# Mutational analysis of a helical minibinder against a DUF3786 protein

## The starting design and its pose

The starting design was a 63-residue minibinder that laid two helices against a DUF3786 domain-containing protein from a Candidatus Bathyarchaeota archaeon. Every structure and every effect on binding described here was predicted computationally, not measured.

Target sequence: MEVKSMRKVNVSNLVGLDAFEGGFYHKKFVEESLKQRAEVLKHLSAEDMVKVAAIVGGEVVDLKIGEATGWAIMVKPLPNLEIFYILQRGEPEFEDRIHVLFSKDALNLGIPAEDVADFVVLYANALIYAARKVRNDLPKISRYL

Starting binder sequence: QDRAEERFERRIKIFEQMREFFLERIEQSNDELVEERKDFGFFLFEQFEEDIVELRRFRRRFR

Computed backbone of the complex, before any changes:
């Protein structure tokens, strides 16, 4: 059995939500939604996220957006749509945040930012679902999460 | 009204594409986690189906 190395991802090959049609209008919604979900996901270590990835069929990747990147996980709802969730540590001086980036190939799908944003929140919820299978000490953010 | 119907139809099409892709990946999987991934798949698809039917309520999950 081989231990697979972590995939290295170059941030220059990724795009933000603003690259999609209508992205400007959905950016704040996504940021606020991820801020809520970060209250759960920020407690997970990179080791925890490997277990989460196994459940959701995703992949923990070597992707840094700054000095304090904690972990990055890729999920793939569609063949060309890779969504990267990146935890950026900031505590105690700043709150921890989850950022989202996308494979450039996702632009070829022709889907608007509205649908991309829906996938982002759906899979953020999915990550929390899987995280609760890995850890039993995570805070709740609503009746459903 | 017409915009809502177009969004609904687009969302159905996207859901079907996601589902087909997920099922293809499950069919290609041959490891210990196949059953756990199938259980996850049921969770994911039920969430998305509920959101498609309740398009406006799906947007409110983004609080």
């Amino acid at each position: 059995m081989e231990v697979k190395s972590m995939r290295k991802v170059n941030v220059s090959n990724l795009v933000g939500l603003d690259a999609f049609e209508g992205g400007f209008y959905h950016k704040k919604f996504v940021e606020e939604s991820l801020k809520q979900r970060a209250e759960v996901l920020k407690h997970l270590s990179a080791e925890d996220m490997v277990k989460v990835a196994a459940i959701v069929g995703g992949e923990v990747v070597d992707l840094k957006i700054g000095e304090a990147t904690g972990w990055a996980i890729m999920v793939k709802p569609l063949p060309n749509l890779e969504i990267f969730y990146i935890l950026q540590r900031g505590e105690p001086e700043f709150e921890d945040r989850i950022h989202v980036l996308f494979s450039k190939d996702a632009l070829n799908l022709g889907i608007p930012a509205e649908d991309v944003a829906d996938f982002v929140v759906l899979y953020a919820n999915a990550l929390i679902y899987a995280a609760r299978k890995v850890r039993n000490d995570l805070p709740k953010i609503s009746r459903y999460l | 009204q017409d915009r809502a119907e177009e969004r609904f139809e687009r969302r159905i099409k996207i859901f079907e594409q996601m589902r087909e892709f997920f099922l293809e990946r499950i069919e290609q999987s041959n490891d210990e986690l196949v059953e756990e991934r199938k259980d996850f798949g049921f969770f994911l698809f039920e969430q998305f189906e509920e959101d498609i039917v309740e398009l406006r309520r799906f947007r409110r999950r983004f609080r």

On binder helix 1, Arg7, Arg10 and Arg11 formed salt bridges with an acidic target patch of Glu114, Asp115 and Asp118. Binder Ile14 and Met18, with Leu44 and Phe48 from helix 2, covered the hydrophobic surface around target Phe119, Leu122 and Tyr123. Binder Phe21 and Arg25 met the target loop beginning at Lys76. Along helix 2, Leu33 and Arg37 reached target Ala54, while Phe40 and Phe43 lay against target Tyr129.

Each mutant was made from, and compared with, the best design so far, termed the reference. All mutations were in the binder.

## The rim of the interface

In F21L+R63L, binder Phe21 had rested on target Lys76, Pro77, Leu78 and Pro79, whereas Arg63 had no persistent partner. The pair was expected to leave binding about the same and was not kept. Leu21 touched only target Leu78 and Pro79, and Leu63 stayed free. Among other shifts, binder Arg7 gained salt bridges to target Asp115 and Asp118, which may have offset the reduced coverage of the loop.

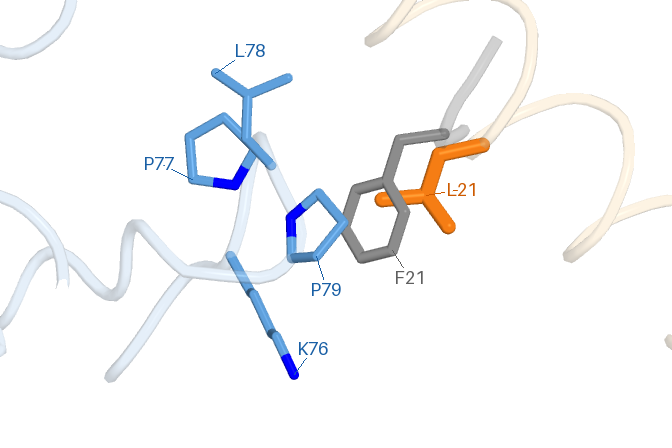
F21L beside target Lys76, Pro77, Leu78 and Pro79, with the old side chain in gray, the new one in orange and target residues in blue. These views use one predicted model apiece and draw its polar contacts as dashes; only those that persist from model to model count as bonds in the text.

F43V removed a binder ring that leaned on target Tyr129. Predicted binding hardly moved, and Phe43 was retained. Valine still reached Tyr129, suggesting that this contact did not require an aromatic partner.

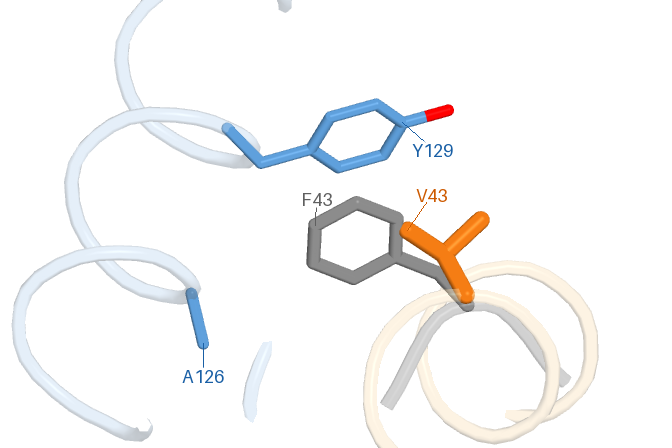
F43V with target Ala126 and Tyr129.

Binder Arg37, which donated a hydrogen bond to the backbone of target Ala54, was replaced in R37F. The mutation was expected neither to help nor to hurt, so the reference stood. Phe37 settled against target Val56, apparently trading a polar contact for a nonpolar one of similar value.

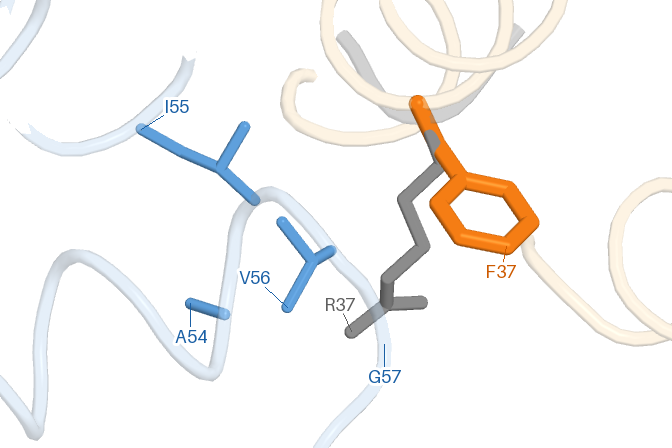
R37F with target Ala54, Ile55, Val56 and Gly57.

R10K kept the positive charge of a binder residue that touched target Pro112 and formed salt bridges with Glu114 and Asp115. The computed effect was neutral, and the mutation was dropped. Lys10 made no lasting contact, but binder Arg7 picked up target Asp115. The neighbouring arginines may therefore have been partly redundant.

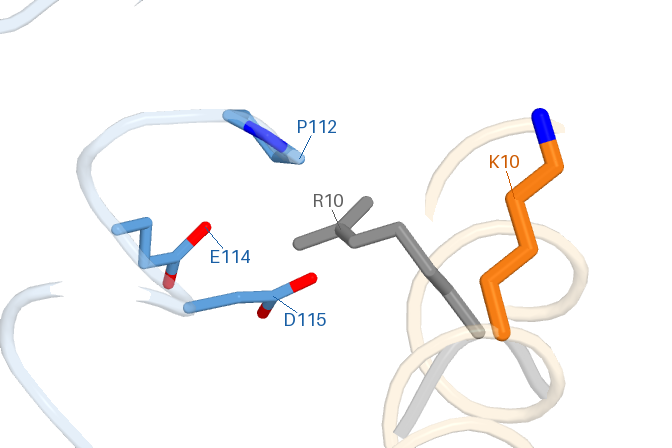
R10K with target Pro112, Glu114 and Asp115.

## The binder's C-terminal end and the hydrophobic centre

F58I altered a residue late in binder helix 2 that had no stable contact with the target. No appreciable change in binding was predicted, and Phe58 stayed. Ile58 also lay outside the interface, where side-chain shape presumably mattered little.

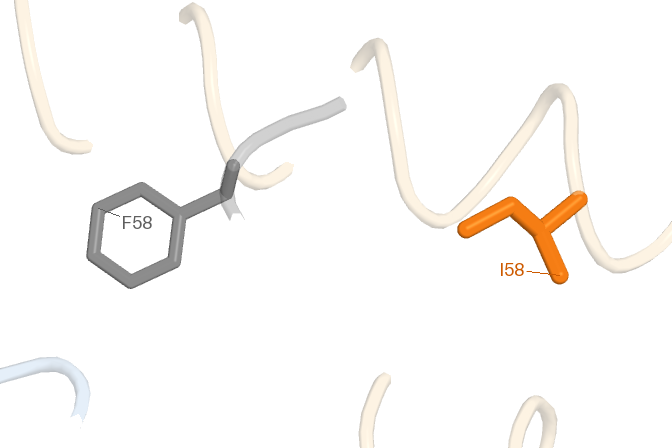
F58I, with the old binder laid onto the new pose and no target residue near enough to draw.

F62W enlarged the ring of binder Phe62, likewise clear of the target. This mutant was expected to bind much like the reference and was set aside. Tryptophan found no partner for its additional surface.

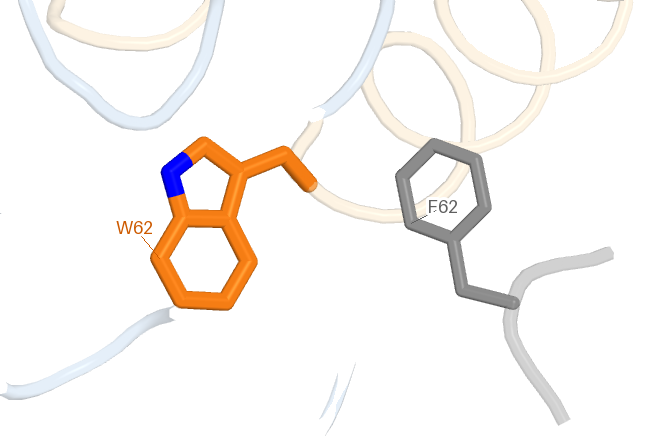
F62W, with the old binder superposed on the new pose and no target residue in range.

In R61G, binder Arg61, which did not engage the target, lost its side chain. The prediction was essentially unchanged, and arginine was kept. Gly61 made no contact either. Glycine tends to destabilize helices, but any fraying so near the terminus was probably of little consequence.

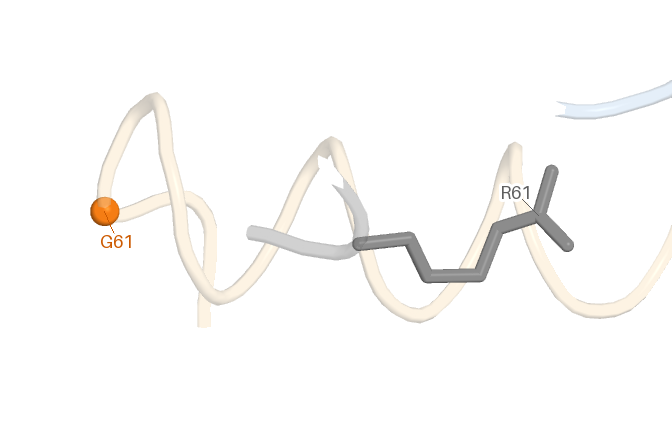
R61G, with the old binder overlaid on the new pose and no target residue nearby.

M18F put an aromatic ring in place of the binder methionine lying on target Phe119 and Leu122. It was expected to help, and the mutant became the reference. Phe18 kept those partners and added target Pro77 and Tyr123, while binder Phe48 gained target Phe119. The broad, rigid ring probably filled this hydrophobic site more completely, outweighing losses such as the hydrogen bond from binder Arg25 to target Gly57.

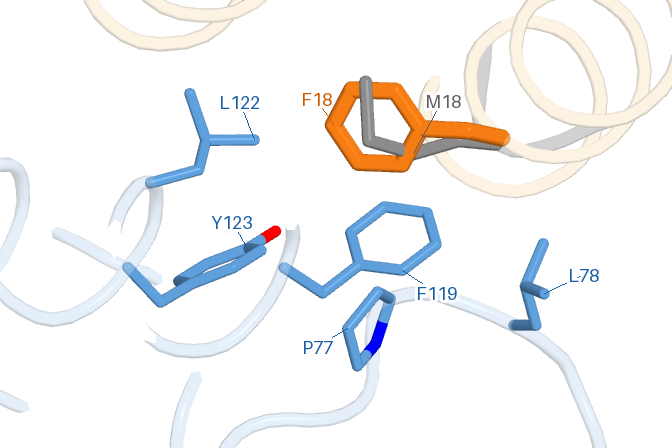
M18F among target Pro77, Leu78, Phe119, Leu122 and Tyr123.

On the Phe18 background, R60H changed a binder arginine with no regular target partner. Modelled binding remained level, and the mutation was not adopted. His60 was equally uninvolved, so a full positive charge seemed unnecessary here.

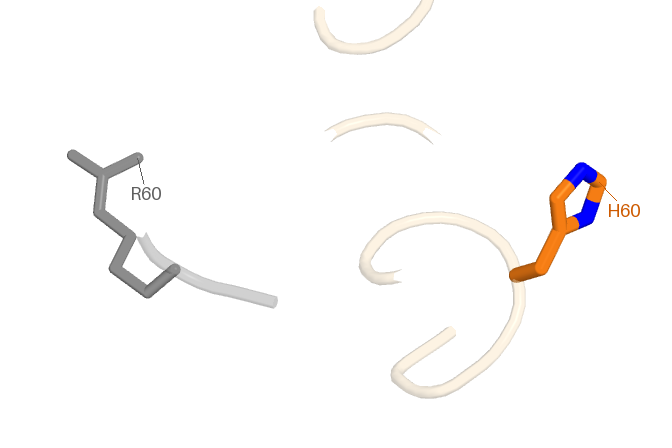
R60H, with the old binder laid onto the new pose and no target residue within reach.

## Along binder helix 2

F43T placed a small polar residue where binder Phe43 met target Tyr129. It was expected to make little difference, and the reference was unchanged. Thr43 no longer held the contact. Together with F43V, this suggested that packing at position 43 contributed little in these backgrounds.

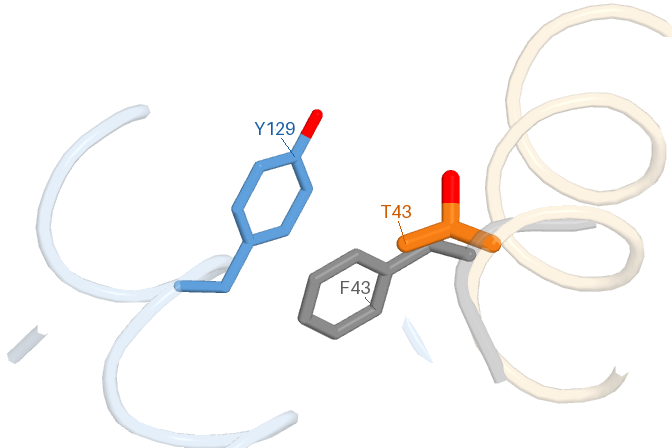
F43T beside target Tyr129.

F62R exchanged the unengaged binder Phe62 for a positively charged residue. Neither benefit nor harm was predicted, and it was not carried forward. Arg62 formed no persistent salt bridge or other contact with the target.

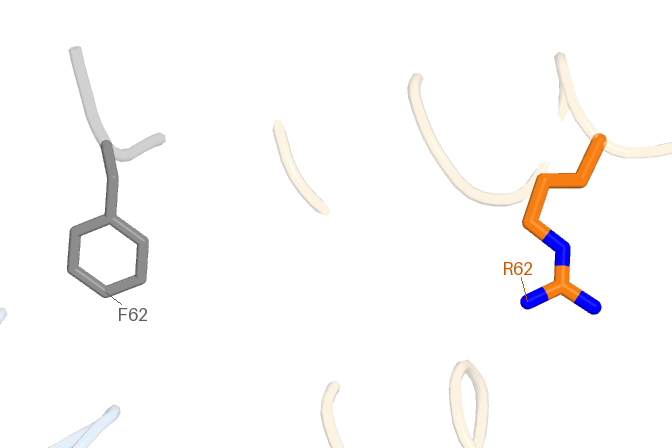
F62R, with the old binder superposed on the new pose and no target residue close by.

F62Q replaced the same free phenylalanine with a neutral amide. Expected binding again matched the reference, which kept Phe62. Gln62 remained off the target, and that separation probably explained why aromatic, charged and polar residues were interchangeable here.

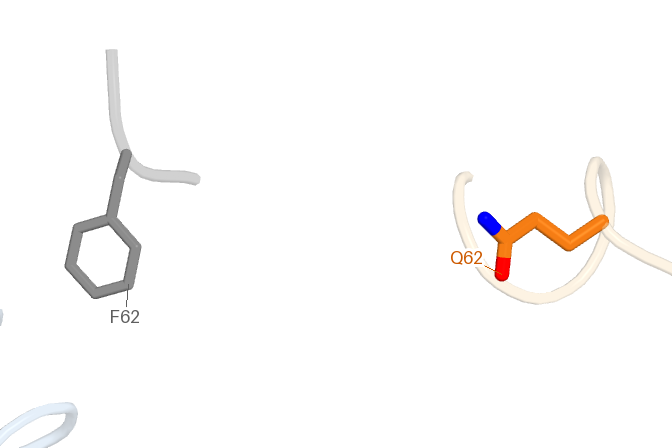
F62Q, with the old binder overlaid on the new pose and no target residue in range.

F40A cut binder Phe40, which contacted target Val56, Tyr123, Ala126 and Tyr129, back to a methyl group. The truncation was expected to help and joined M18F in the reference. Ala40 sat against target Ile55 and Tyr129. Elsewhere, binder Arg25 regained the backbone of target Gly57, binder Phe43 reached target Ala126, and binder Gln47 formed a hydrogen bond to target Asn125. Despite its own extensive contacts, the ring may have kept the rest of the helix from seating well.

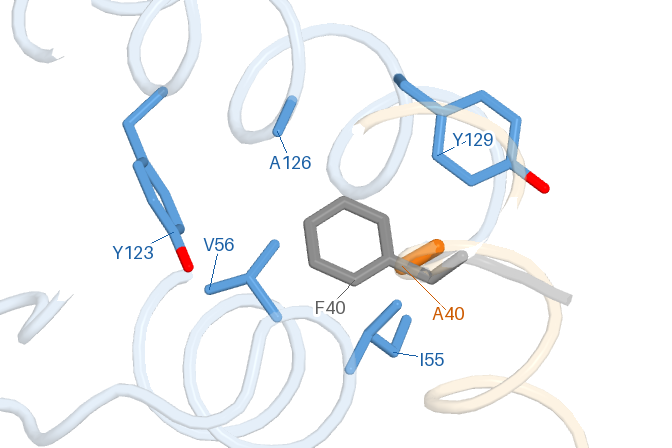
F40A with target Ile55, Val56, Tyr123, Ala126 and Tyr129.

R60K conserved the charge of binder Arg60, still outside the interface. The exchange was predicted to be neutral and was not retained. Like histidine before it, lysine found no target partner, consistent with a tolerant position.

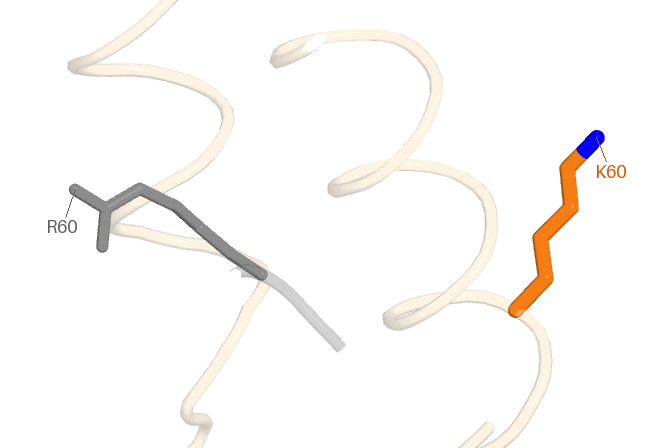
R60K, with the old binder laid onto the new pose and no target residue near enough to draw.

E36R reversed the charge of binder Glu36, which lay against target Ile55. This was expected to hurt severely, and Glu36 was kept. The mutant could not be placed reliably on the target, so its contacts were unknown. Repulsion from nearby target Lys51 and Lys133 was one plausible cause, and the greater bulk of arginine was another.

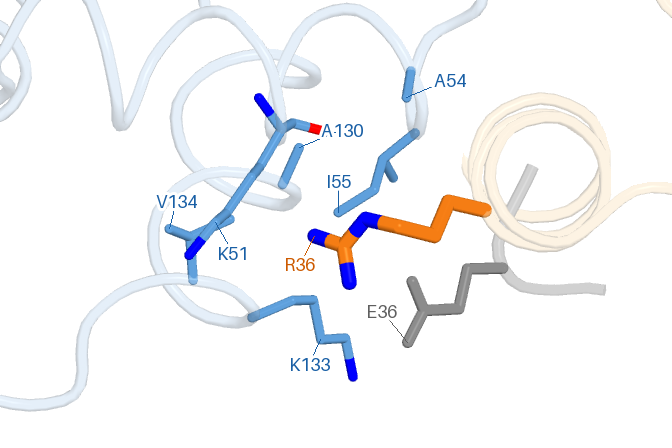
E36R laid onto the earlier design's pose, with target Lys51, Ala54, Ile55, Ala130, Lys133 and Val134.

## The surface around target Phe119 and outlying binder positions

F18Q introduced a polar amide where binder Phe18 nestled among target Pro77, Phe119, Leu122 and Tyr123. A large loss of binding was predicted, and the mutation was rejected. No dependable binding arrangement emerged. Glutamine resembles the original methionine in size, so the likely problem was the cost of burying an amide in a site that favored nonpolar side chains.

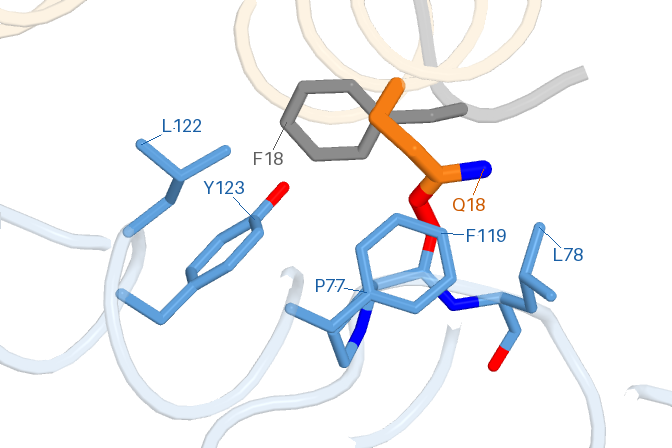
F18Q among target Pro77, Leu78, Phe119, Leu122 and Tyr123.

F8L+F48Y changed binder Phe8, which had no lasting target contact, and Phe48, which touched target Phe119 and Leu122. Together the mutations were expected to help, and both entered the reference. Leu8 remained free, Tyr48 kept only target Phe119, and binder Leu33 moved from target Ala54 to Lys51. These contacts did not explain the gain, and neither mutation was tested alone.

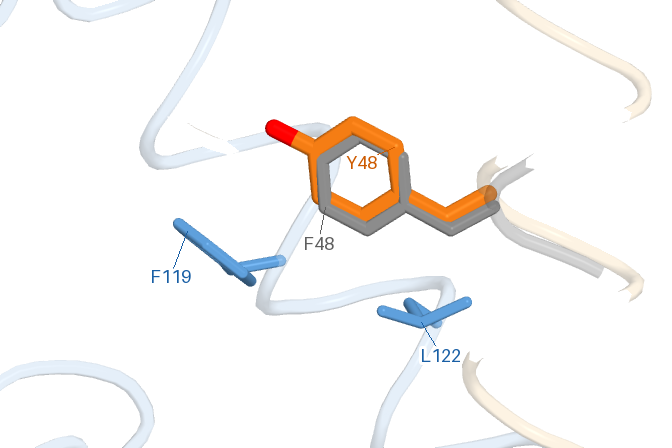
F48Y with target Phe119 and Leu122.

L55V shortened a residue of binder helix 2 that made no sustained contact with the target. The change was expected to hurt, so Leu55 stayed. Val55 was also out of contact, yet binder Arg11, Leu33 and Glu36 lost their respective interactions with target Asp115, Lys51 and Ile55. The effect was presumably indirect: β-branched valine suits helices less well than leucine and may have altered the binder's own packing.

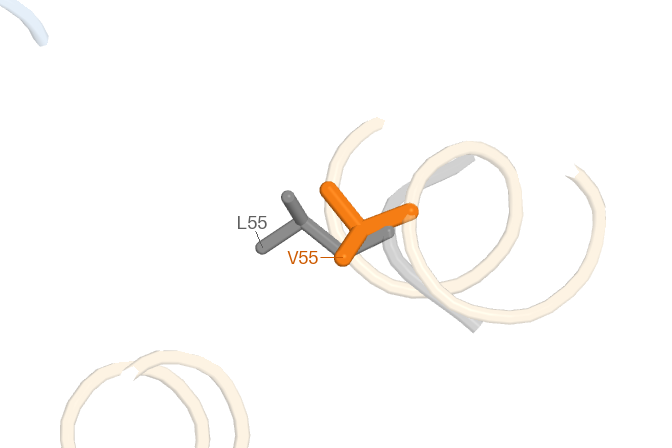
L55V, with no target residue close enough to draw.

## The interface as a whole

The best design carried F8L+M18F+F40A+F48Y. It was predicted to bind far better than the starting design, and its interface was modelled with confidence.

Final binder sequence: QDRAEERLERRIKIFEQFREFFLERIEQSNDELVEERKDAGFFLFEQYEEDIVELRRFRRRFR

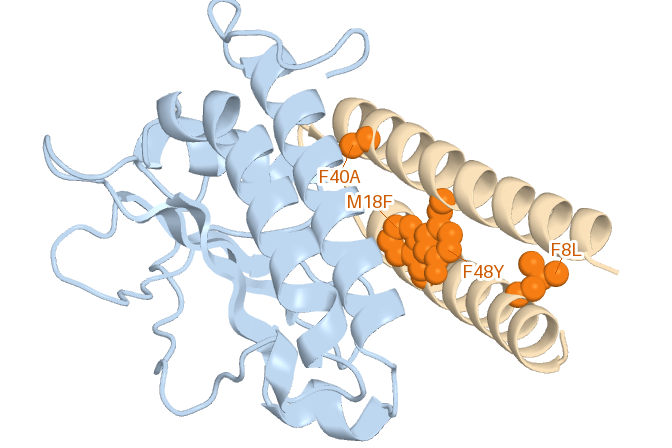
The whole final complex, with the target in pale blue, the binder in pale orange and side chains that differ from the start as orange spheres.

The predictions favored a binder with a large hydrophobic side chain at position 18, best phenylalanine among those tried, set against target Pro77, Phe119, Leu122 and Tyr123. Binder Ile14 and Leu44, never varied, flanked this centre, and Tyr48 was favored in combination with Leu8. At position 40, facing target Ile55, Val56 and Tyr129, a small alanine was preferred to a bulky ring.

Around the centre, the favored design presented Arg7, Arg10 and Arg11 to the target's acidic patch, Glu36 to target Ile55, and hydrogen bonds from Arg25 and Gln47 to the target's loop backbone and Asn125, respectively. Binder positions 10, 21, 37 and 43 tolerated the substitutions tried, as did those sampled from 58 onward, but offered no gain. The changes to avoid, according to the predictions, were above all a polar residue such as glutamine at 18 and arginine in place of Glu36, followed by valine in place of Leu55 and a return to phenylalanine at 40.